# Substitutions in a minibinder against a bacterial MoaB/Mog domain protein

The target was a MoaB/Mog domain-containing protein from Bacteria, a family associated with molybdenum cofactor biosynthesis; the sequence used may be one domain of it. The binder was a minibinder of 85 residues. Everything reported here was computed, not measured: a structure prediction model supplied the complexes, and its rating of the interface, not a laboratory assay, set each verdict. Whether any of these designs binds is unknown.

Target sequence: MTVTVLTISDRASRGIYEDRSGPEIEAVLRERFPAAVLRREIVADEEPAIRAAFGRHEDADFILTTGGTGIGPRDVTPEATAAWCQRLLPGIAEALREASARETPMAMLSRGTAGLKGRTIVVNFPGSAKAARLGAETLAPVMEHALSMLAGGGHP

Starting design: SEEEEEEEELESLLEISFDMPSEEVHKRISEFGKKLAERGFSVDIDFLYTDKGIKVKLYGYRKGKLKLYIEFDQEKKEKIFEFYN

Folding the sequences together gives this model.
Amino acid sequence: MTVTVLTISDRASRGIYEDRSGPEIEAVLRERFPAAVLRREIVADEEPAIRAAFGRHEDADFILTTGGTGIGPRDVTPEATAAWCQRLLPGIAEALREASARETPMAMLSRGTAGLKGRTIVVNFPGSAKAARLGAETLAPVMEHALSMLAGGGHP
Amino acid sequence: SEEEEEEEELESLLEISFDMPSEEVHKRISEFGKKLAERGFSVDIDFLYTDKGIKVKLYGYRKGKLKLYIEFDQEKKEKIFEFYN
Repeated sequence: MTVTVLTISDRASRGIYEDRSGPEIEAVLRERFPAAVLRREIVADEEPAIRAAFGRHEDADFILTTGGTGIGPRDVTPEATAAWCQRLLPGIAEALREASARETPMAMLSRGTAGLKGRTIVVNFPGSAKAARLGAETLAPVMEHALSMLAGGGHP
Repeated sequence: SEEEEEEEELESLLEISFDMPSEEVHKRISEFGKKLAERGFSVDIDFLYTDKGIKVKLYGYRKGKLKLYIEFDQEKKEKIFEFYN
């Protein structure tokens, strides 16, 4: 399994701010999937930059984004995801928002989505370290099975 | 020693240079990470793109111990390959 954690942050991409959310996602995945290849990249809150990063990581099984999912004027991650993906996976986005809603009412303001292109699944996580970790914990139990289904597997 | 032979073999599998396009460096590092995973490593790779090039950090673990560290900084023209016993 190859997973890319893509941090979307203007400040982190300039080296002004140390990314805390990407490492939290990686920690969850490393514990669950010790044999996985985990990749991390940081890009600005710009749709062309986000889509270029998706292209660089199109050989991954998962691209997990963190940041750019709110209602702010620079928050464009859901739009970049929907434009790049061929199909949306609304059940993943619903489950993530439901898990976050147990922790904060601010979860309803998240515009995070999920989708797929070819054999790559993209999932948007919120930008805070706590919320990104919760997203990874919520998703991790279904990740291997989702890849099996996408490959046409699931038979004994 | 066997550790020195493995180090030389692994180092020979990765060909990157400071003059290479940043996207080609990214691709070759990603392919190397997959080869490490096939050899029993747990692999973490940090990519950072800047207007002056790519910076890469790669961590290869076996049995929870760091065994391989690679750093490639295109802006500073610095490259590190460390294999730990």

The site on the target centered on the strand from Val37 to Ile42, which carries Arg39, Arg40 and Glu41. Around it lay Thr2, helix residues Glu26, Arg30, Arg56 and His57, and loop residues Pro34, Ala35, Ala36 and Asp59. The surface was therefore rich in charge, mostly positive, with a few small or greasy patches. The binder met it with its second helix and its first strand, and that strand paired with the target's through backbone hydrogen bonds.

## 1. Ser42Gly and Tyr49Phe

This mutant changed two positions on the binder's first strand, and the pair was disfavored by the calculation. Ser42 had hydrogen-bonded to the backbone of target Pro34; Gly42 made only slight contact there. Phe49 still packed against target Glu41 and Arg56, as Tyr49 had. The lost hydrogen bond may have contributed, but the two substitutions were not separated. The starting design remained the working design.

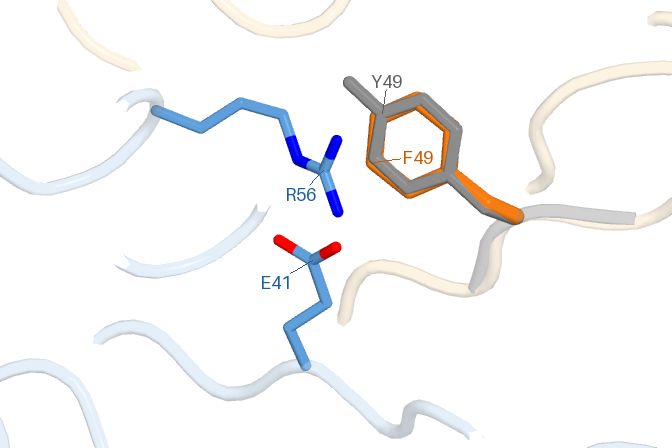
Close-up of Tyr49Phe, with the old side chain gray, the new one orange and the target's Glu41 and Arg56 blue. Here and below, any dashes link polar atoms that lie close in one sampled model; the description keeps to bonds found in a majority of the models.

## 2. Ser12Lys and Val56Ile

One substitution fell on the binder's first helix and the other on its second strand. Together they were predicted to stabilize the complex, and the mutant became the working design. Neither position had a steady contact with the target before or after the change, so the interface does not explain the gain.

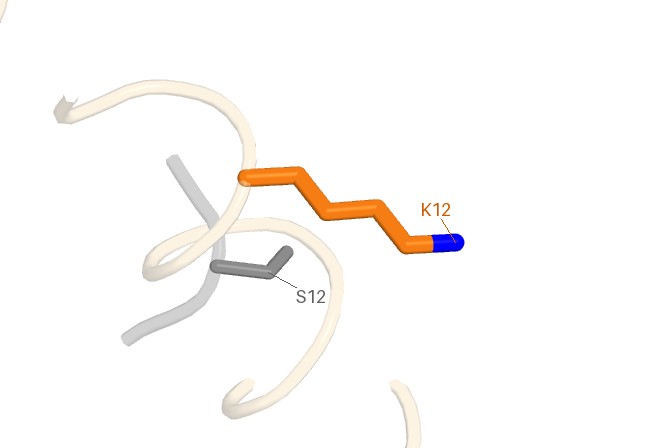
Close-up of Ser12Lys, with no target residue close enough to be drawn.

## 3. His26Gln, Ile45Phe, Phe47Tyr and Tyr49Gln

This mutant altered one residue of the second helix and three of the first strand, and was strongly disfavored by the calculation. In the working design, His26 packed on target Arg56 and His57 and hydrogen-bonded to His57. Ile45 and Phe47 paired with the target strand through their backbones while their side chains covered Arg39, and Phe47 also reached Glu41 and His57. Tyr49 lay against Glu41 and Arg56. With all four replaced, the model could no longer place the binder with confidence. Changing so much of the contact surface at once may have been too disruptive, but no single substitution can be blamed. The working design was kept.

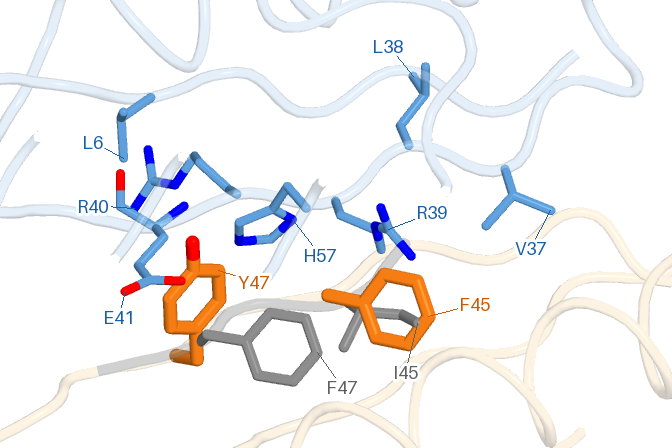
Close-up of Phe47Tyr and Ile45Phe, the mutant laid onto the earlier design's pose, with target residues including Arg39, Glu41 and His57.

## 4. Ser30Arg, Gly33Pro, Ala37Phe and Ile45Met

Three substitutions on the second helix and one on the first strand were predicted to destabilize the complex severely. Ser30 had packed on and hydrogen-bonded to target Arg39. Gly33 and the binder's Ala37 had made only light contact, the former with target Val37 and the latter with target Ala35 and Val37. Ile45 had packed on Arg39 and paired with Leu38 and Arg40. None of these contacts could be assigned reliably in the mutant. Arg30 would have put a second positive charge near Arg39, a plausible source of repulsion, though the other three changes may matter as much. The working design did not change.

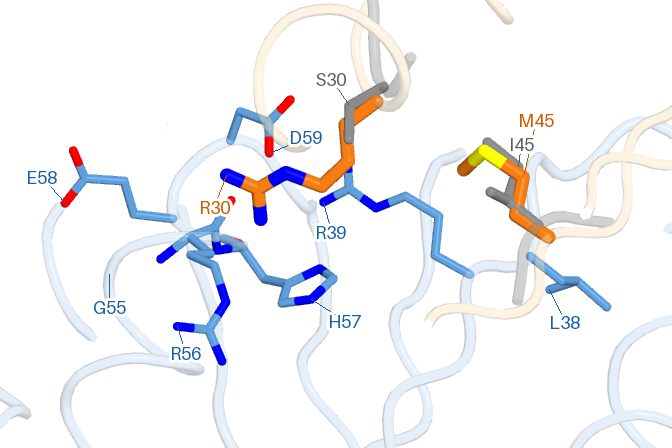
Close-up of Ser30Arg and Ile45Met, the mutant laid onto the earlier design's pose, with target residues including Arg39, Arg56 and Asp59.

## 5. Asp44Pro and Phe47Tyr

Both substitutions lay on the first strand, and the calculation disfavored the pair by a wide margin. Asp44 had formed a salt bridge with target Arg30, despite sitting near the like-charged Glu26. Phe47 had packed on Arg39, Glu41 and His57. The predicted binding arrangement became unreliable. Proline has no charge to offer Arg30, which may be part of the reason, but this mutant cannot apportion the loss. The working design stood.

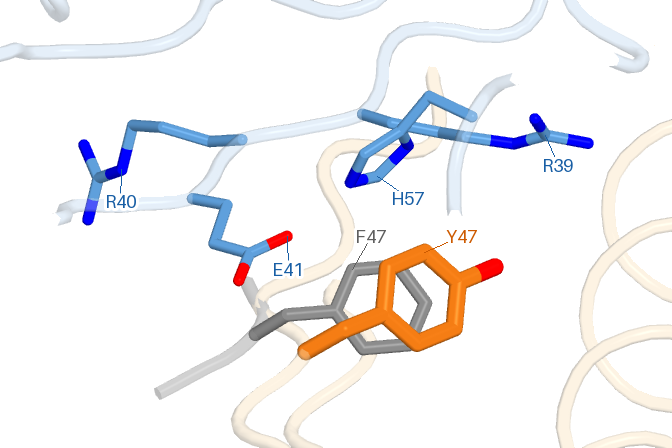
Close-up of Phe47Tyr, with target Arg39, Arg40, Glu41 and His57.

## 6. Ser42Pro and Ile45Lys

Here the first strand received a proline and a lysine, and the complex was predicted to be greatly destabilized. Ser42 had hydrogen-bonded to the backbone of target Pro34 and rested against Arg30, while Ile45 had packed on Arg39 beside its backbone pairing. No dependable interface remained. A lysine facing Arg39 would set like charges together, which may have hurt, although the proline could equally be responsible. The working design was retained.

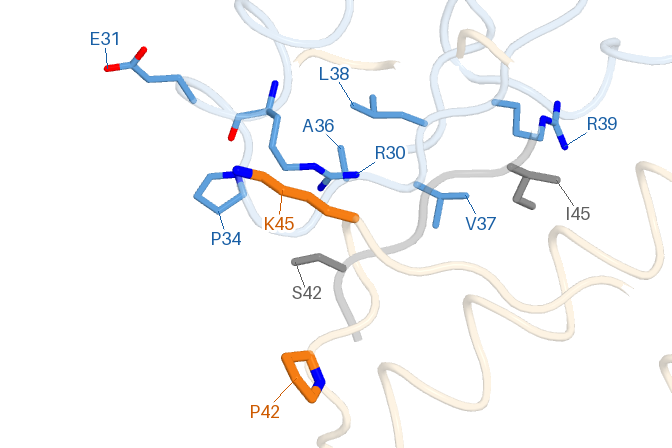
Close-up of Ile45Lys and Ser42Pro, the mutant laid onto the earlier design's pose, with target residues including Arg30, Pro34 and Arg39.

## 7. Phe47Tyr

Tested alone, this first-strand substitution was disfavored by the calculation, though not drastically. Tyr47 kept the packing of Phe47 on target Arg39, Glu41 and His57, along with the backbone pairing to Arg40. Binder Glu23 even gained a salt bridge with Arg56, while Lys34 came close to the like-charged Arg39. The contacts at position 47 do not account for the loss; the added polar hydroxyl may simply have suited this packed spot less well. Because the interface survived, this substitution alone does not explain the collapse of the two earlier mutants that contained it. The working design was unchanged.

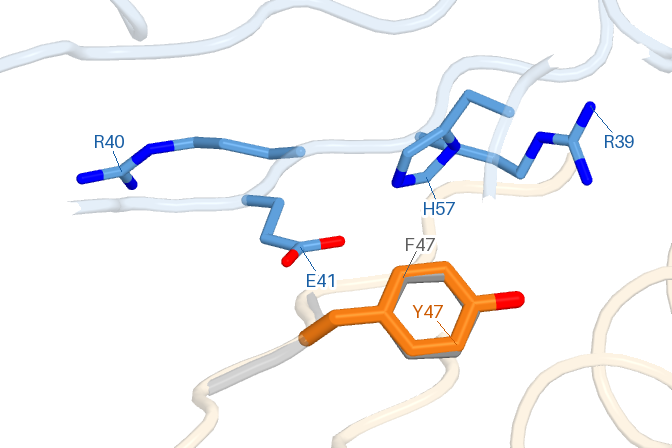
Close-up of Phe47Tyr on its own, with target Arg39, Arg40, Glu41 and His57.

## 8. Lys34Phe and Asp46Glu

One substitution was on the second helix and the other on the first strand, and together they were strongly disfavored. Lys34 had formed a salt bridge with target Asp59; Phe34 instead packed on Thr2 and Val37. Glu46 preserved the salt bridge that Asp46 had made with Arg40. Elsewhere, binder His26 stopped packing on His57. Leaving Asp59 without its positive partner is a likely cost, but the pair was not split. The working design carried on.

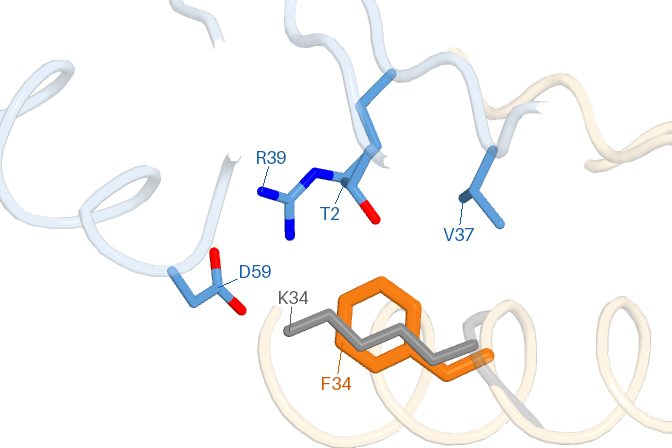
Close-up of Lys34Phe, with target Thr2, Val37, Arg39 and Asp59.

## 9. Gly33Lys and Phe47Leu

This mutant, changed on the second helix and the first strand, was predicted to destabilize the complex to a large degree. Gly33 had brushed target Val37, and Phe47 had covered Arg39, Glu41 and His57. The model found no trustworthy placement for the new binder. Leucine is smaller than phenylalanine and lacks its aromatic ring, so it may have covered this patch less well, but the new lysine confounds that reading. The working design held.

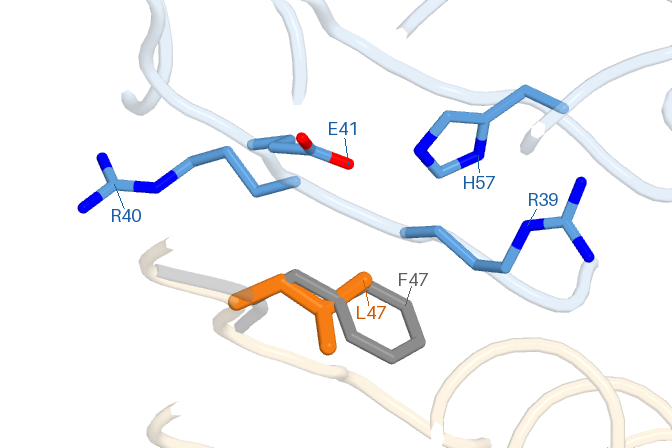
Close-up of Phe47Leu, the mutant laid onto the earlier design's pose, with target Arg39, Arg40, Glu41 and His57.

## 10. Lys34Tyr

This single substitution on the second helix was disfavored by the calculation. Tyr34 packed on target Thr2 and Val37 and hydrogen-bonded to Arg39 and Asp59, yet it gave up the salt bridge that Lys34 had made with Asp59. The likeliest reading is that the new contacts did not repay the lost charge pairing. The working design remained in place.

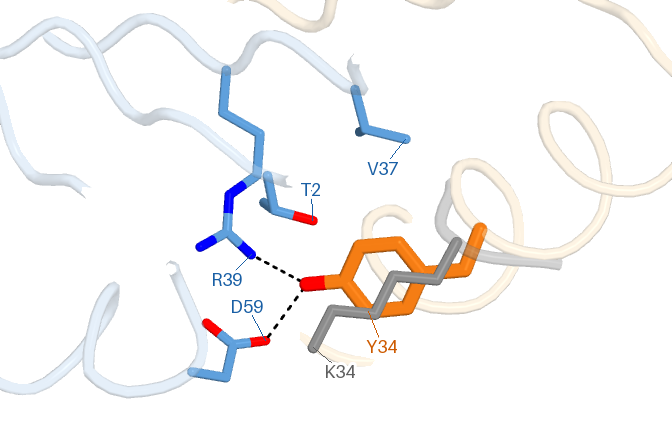
Close-up of Lys34Tyr, with target Thr2, Val37, Arg39 and Asp59.

## 11. Asp46Ser and Phe47Trp

Two neighbors on the first strand were replaced, and the result was heavily disfavored. Asp46 had formed a salt bridge with target Arg40 while lying near Glu26; Phe47 had packed on Arg39, Glu41 and His57. The mutant's interface could not be predicted with confidence. Serine carries no charge to pair with Arg40, which may have mattered, but the bulkier tryptophan is an equally open suspect. The working design was not replaced.

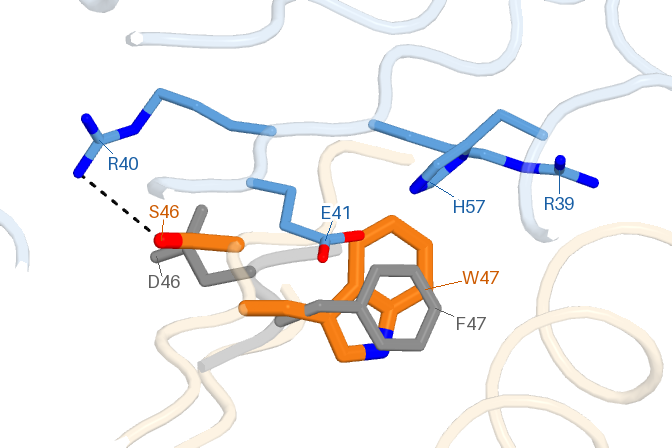
Close-up of Phe47Trp and Asp46Ser, with target Arg39, Arg40, Glu41 and His57.

## 12. Tyr49Asn

This lone first-strand substitution was favored by the calculation, and the mutant became the working design. Tyr49 had packed on target Glu41 and Arg56. Asn49 exchanged that packing for a hydrogen bond to Glu41, and binder His26 gained a hydrogen bond to the same residue. A small polar amide probably suits this charged spot better than a large aromatic ring.

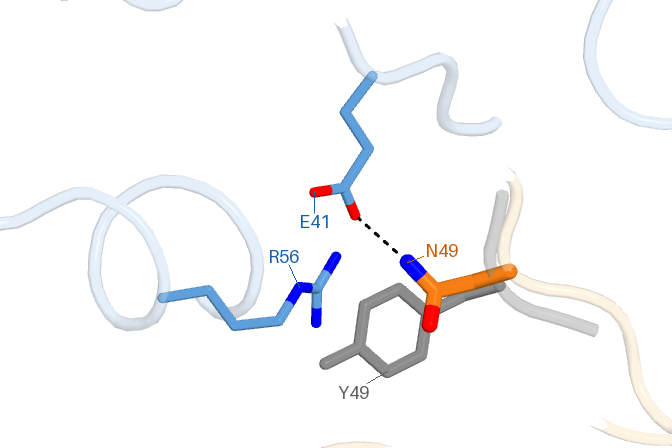
Close-up of Tyr49Asn, with target Glu41 and Arg56.

## 13. Glu15Lys, Ile29Val, Thr50Ser and Lys63Asp

These four substitutions were spread over two loops, the second helix and the first strand. The set was predicted to stabilize the complex and was carried forward as the working design. None of the positions held a steady contact with the target, before or after, so the contacts give no reason for the gain and no one change can claim it.

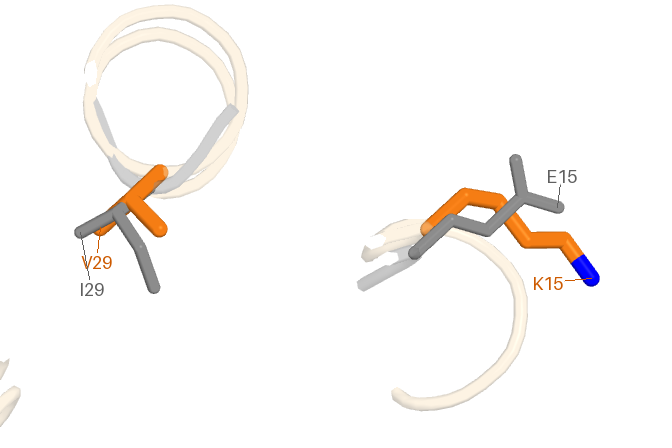
Close-up of Glu15Lys and Ile29Val, with no target residue close enough to be drawn.

## 14. Glu5Lys and Ser42Gly

A first-helix substitution was combined with one on the first strand, and the calculation disfavored the mutant. Position 5 did not touch the target steadily in either form. Gly42 lost the hydrogen bond from Ser42 to the backbone of target Pro34, keeping only faint contact with Arg30, Pro34 and Ala36, and binder Lys34 no longer packed on Thr2. The missing hydrogen bond is a reasonable suspect, as in the first mutant, though Ser42Gly again had a companion. The working design stayed as it was.

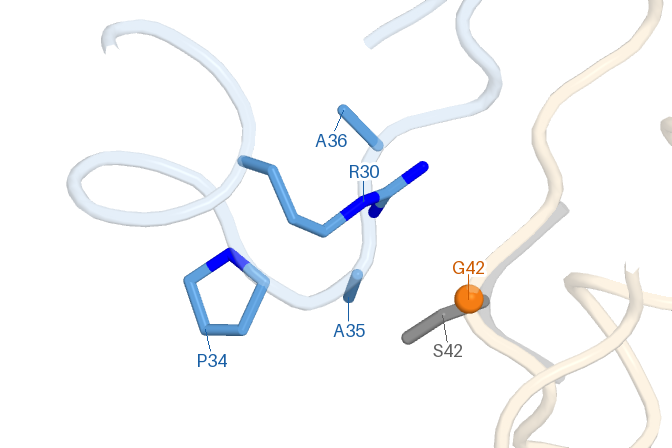
Close-up of Ser42Gly, with target Arg30, Pro34, Ala35 and Ala36.

## 15. Asp44Ile

Made alone on the first strand, this substitution was predicted to destabilize the complex strongly. Asp44 had formed a salt bridge with target Arg30; Ile44 packed on Glu26, Arg30 and Leu38 instead. Binder Tyr61 newly packed on Arg30, but Val43 lost its backbone hydrogen bond to that arginine, and Lys34 lost both its packing on Thr2 and its hydrogen bond to the backbone of Asp59. Greasy contact probably could not replace the negative charge facing Arg30. The working design was kept.

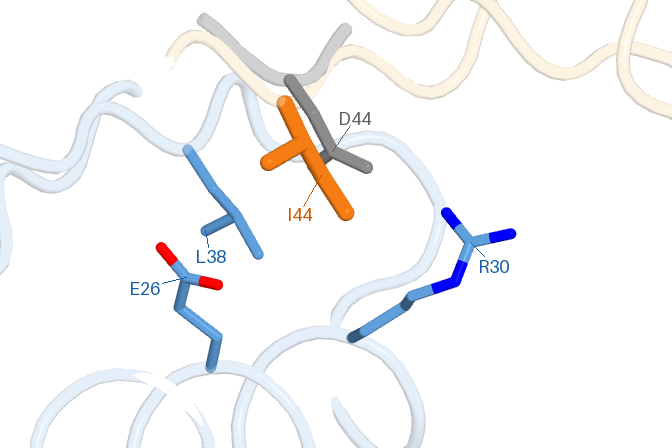
Close-up of Asp44Ile, with target Glu26, Arg30 and Leu38.

## 16. Ser30Ala, Phe41Thr, Val43Trp and Phe47Gly

The last mutant changed the second helix, a loop and two first-strand positions, and was very strongly disfavored. Ser30 and Phe41 had touched the target only lightly. Val43 had packed on target Val37 and paired with Leu38, and Phe47 had covered Arg39, Glu41 and His57. The predicted interface was lost. Glycine has no side chain with which to cover that patch, a probable handicap, but the other changes prevent a firm assignment. The working design was final.

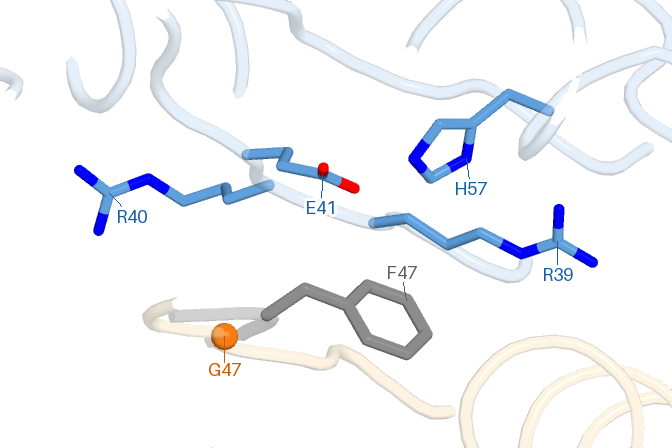
Close-up of Phe47Gly, the mutant laid onto the earlier design's pose, with target Arg39, Arg40, Glu41 and His57.

## The best design

The best design overall was the mutant from section 13, which also carried Ser12Lys, Val56Ile and Tyr49Asn. It was predicted to be far better than the starting design, with a confidently modelled interface.

Final design: SEEEEEEEELEKLLKISFDMPSEEVHKRVSEFGKKLAERGFSVDIDFLNSDKGIKIKLYGYRDGKLKLYIEFDQEKKEKIFEFYN

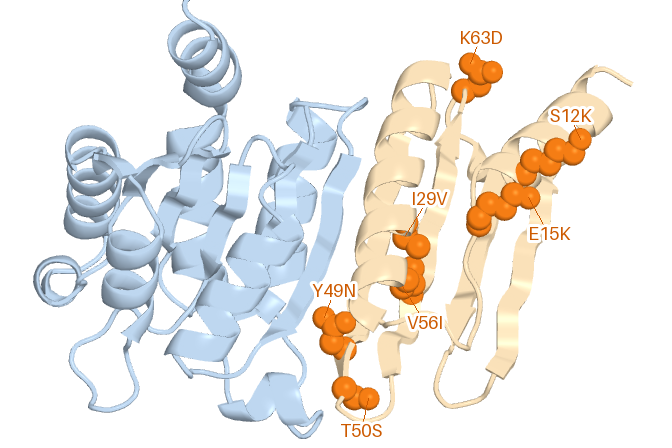
The whole final complex, target pale blue and binder pale orange, with the side chains that differ from the start as orange spheres.

## What this target wants from a binder

The predictions favored a binder strand paired with the target's Val37 to Ile42 strand, its side chains matched to the charges around it. The clearest lessons came from single substitutions. Position 44 needed a negative charge for target Arg30, and isoleucine was a poor substitute. Position 34 favored lysine, which pairs with Asp59, over tyrosine. Position 47 favored phenylalanine over tyrosine; leucine, tryptophan and glycine also appeared only in disfavored mutants, always with companions. Position 49 favored asparagine, which hydrogen-bonds to Glu41, over tyrosine.

Other lessons are less certain because the edits came together. Serine at position 42 appears worth keeping for its hydrogen bond to the backbone of Pro34, since glycine and proline occurred only in disfavored mutants. Val43 and Ile45 supplied greasy packing and backbone pairing, and no replacement tried at either was favored. His26 held contacts with Arg56, His57 and finally Glu41, but its one replacement was never isolated. Asp46 bridged Arg40 in earlier designs, though not in the final one, so its role remains open.

The predictions advise against removing charges that pair with the target, placing new positive charges near Arg39, and changing several contact residues at once. Substitutions away from the interface can also help, as two favored sets did, but the contacts do not show why.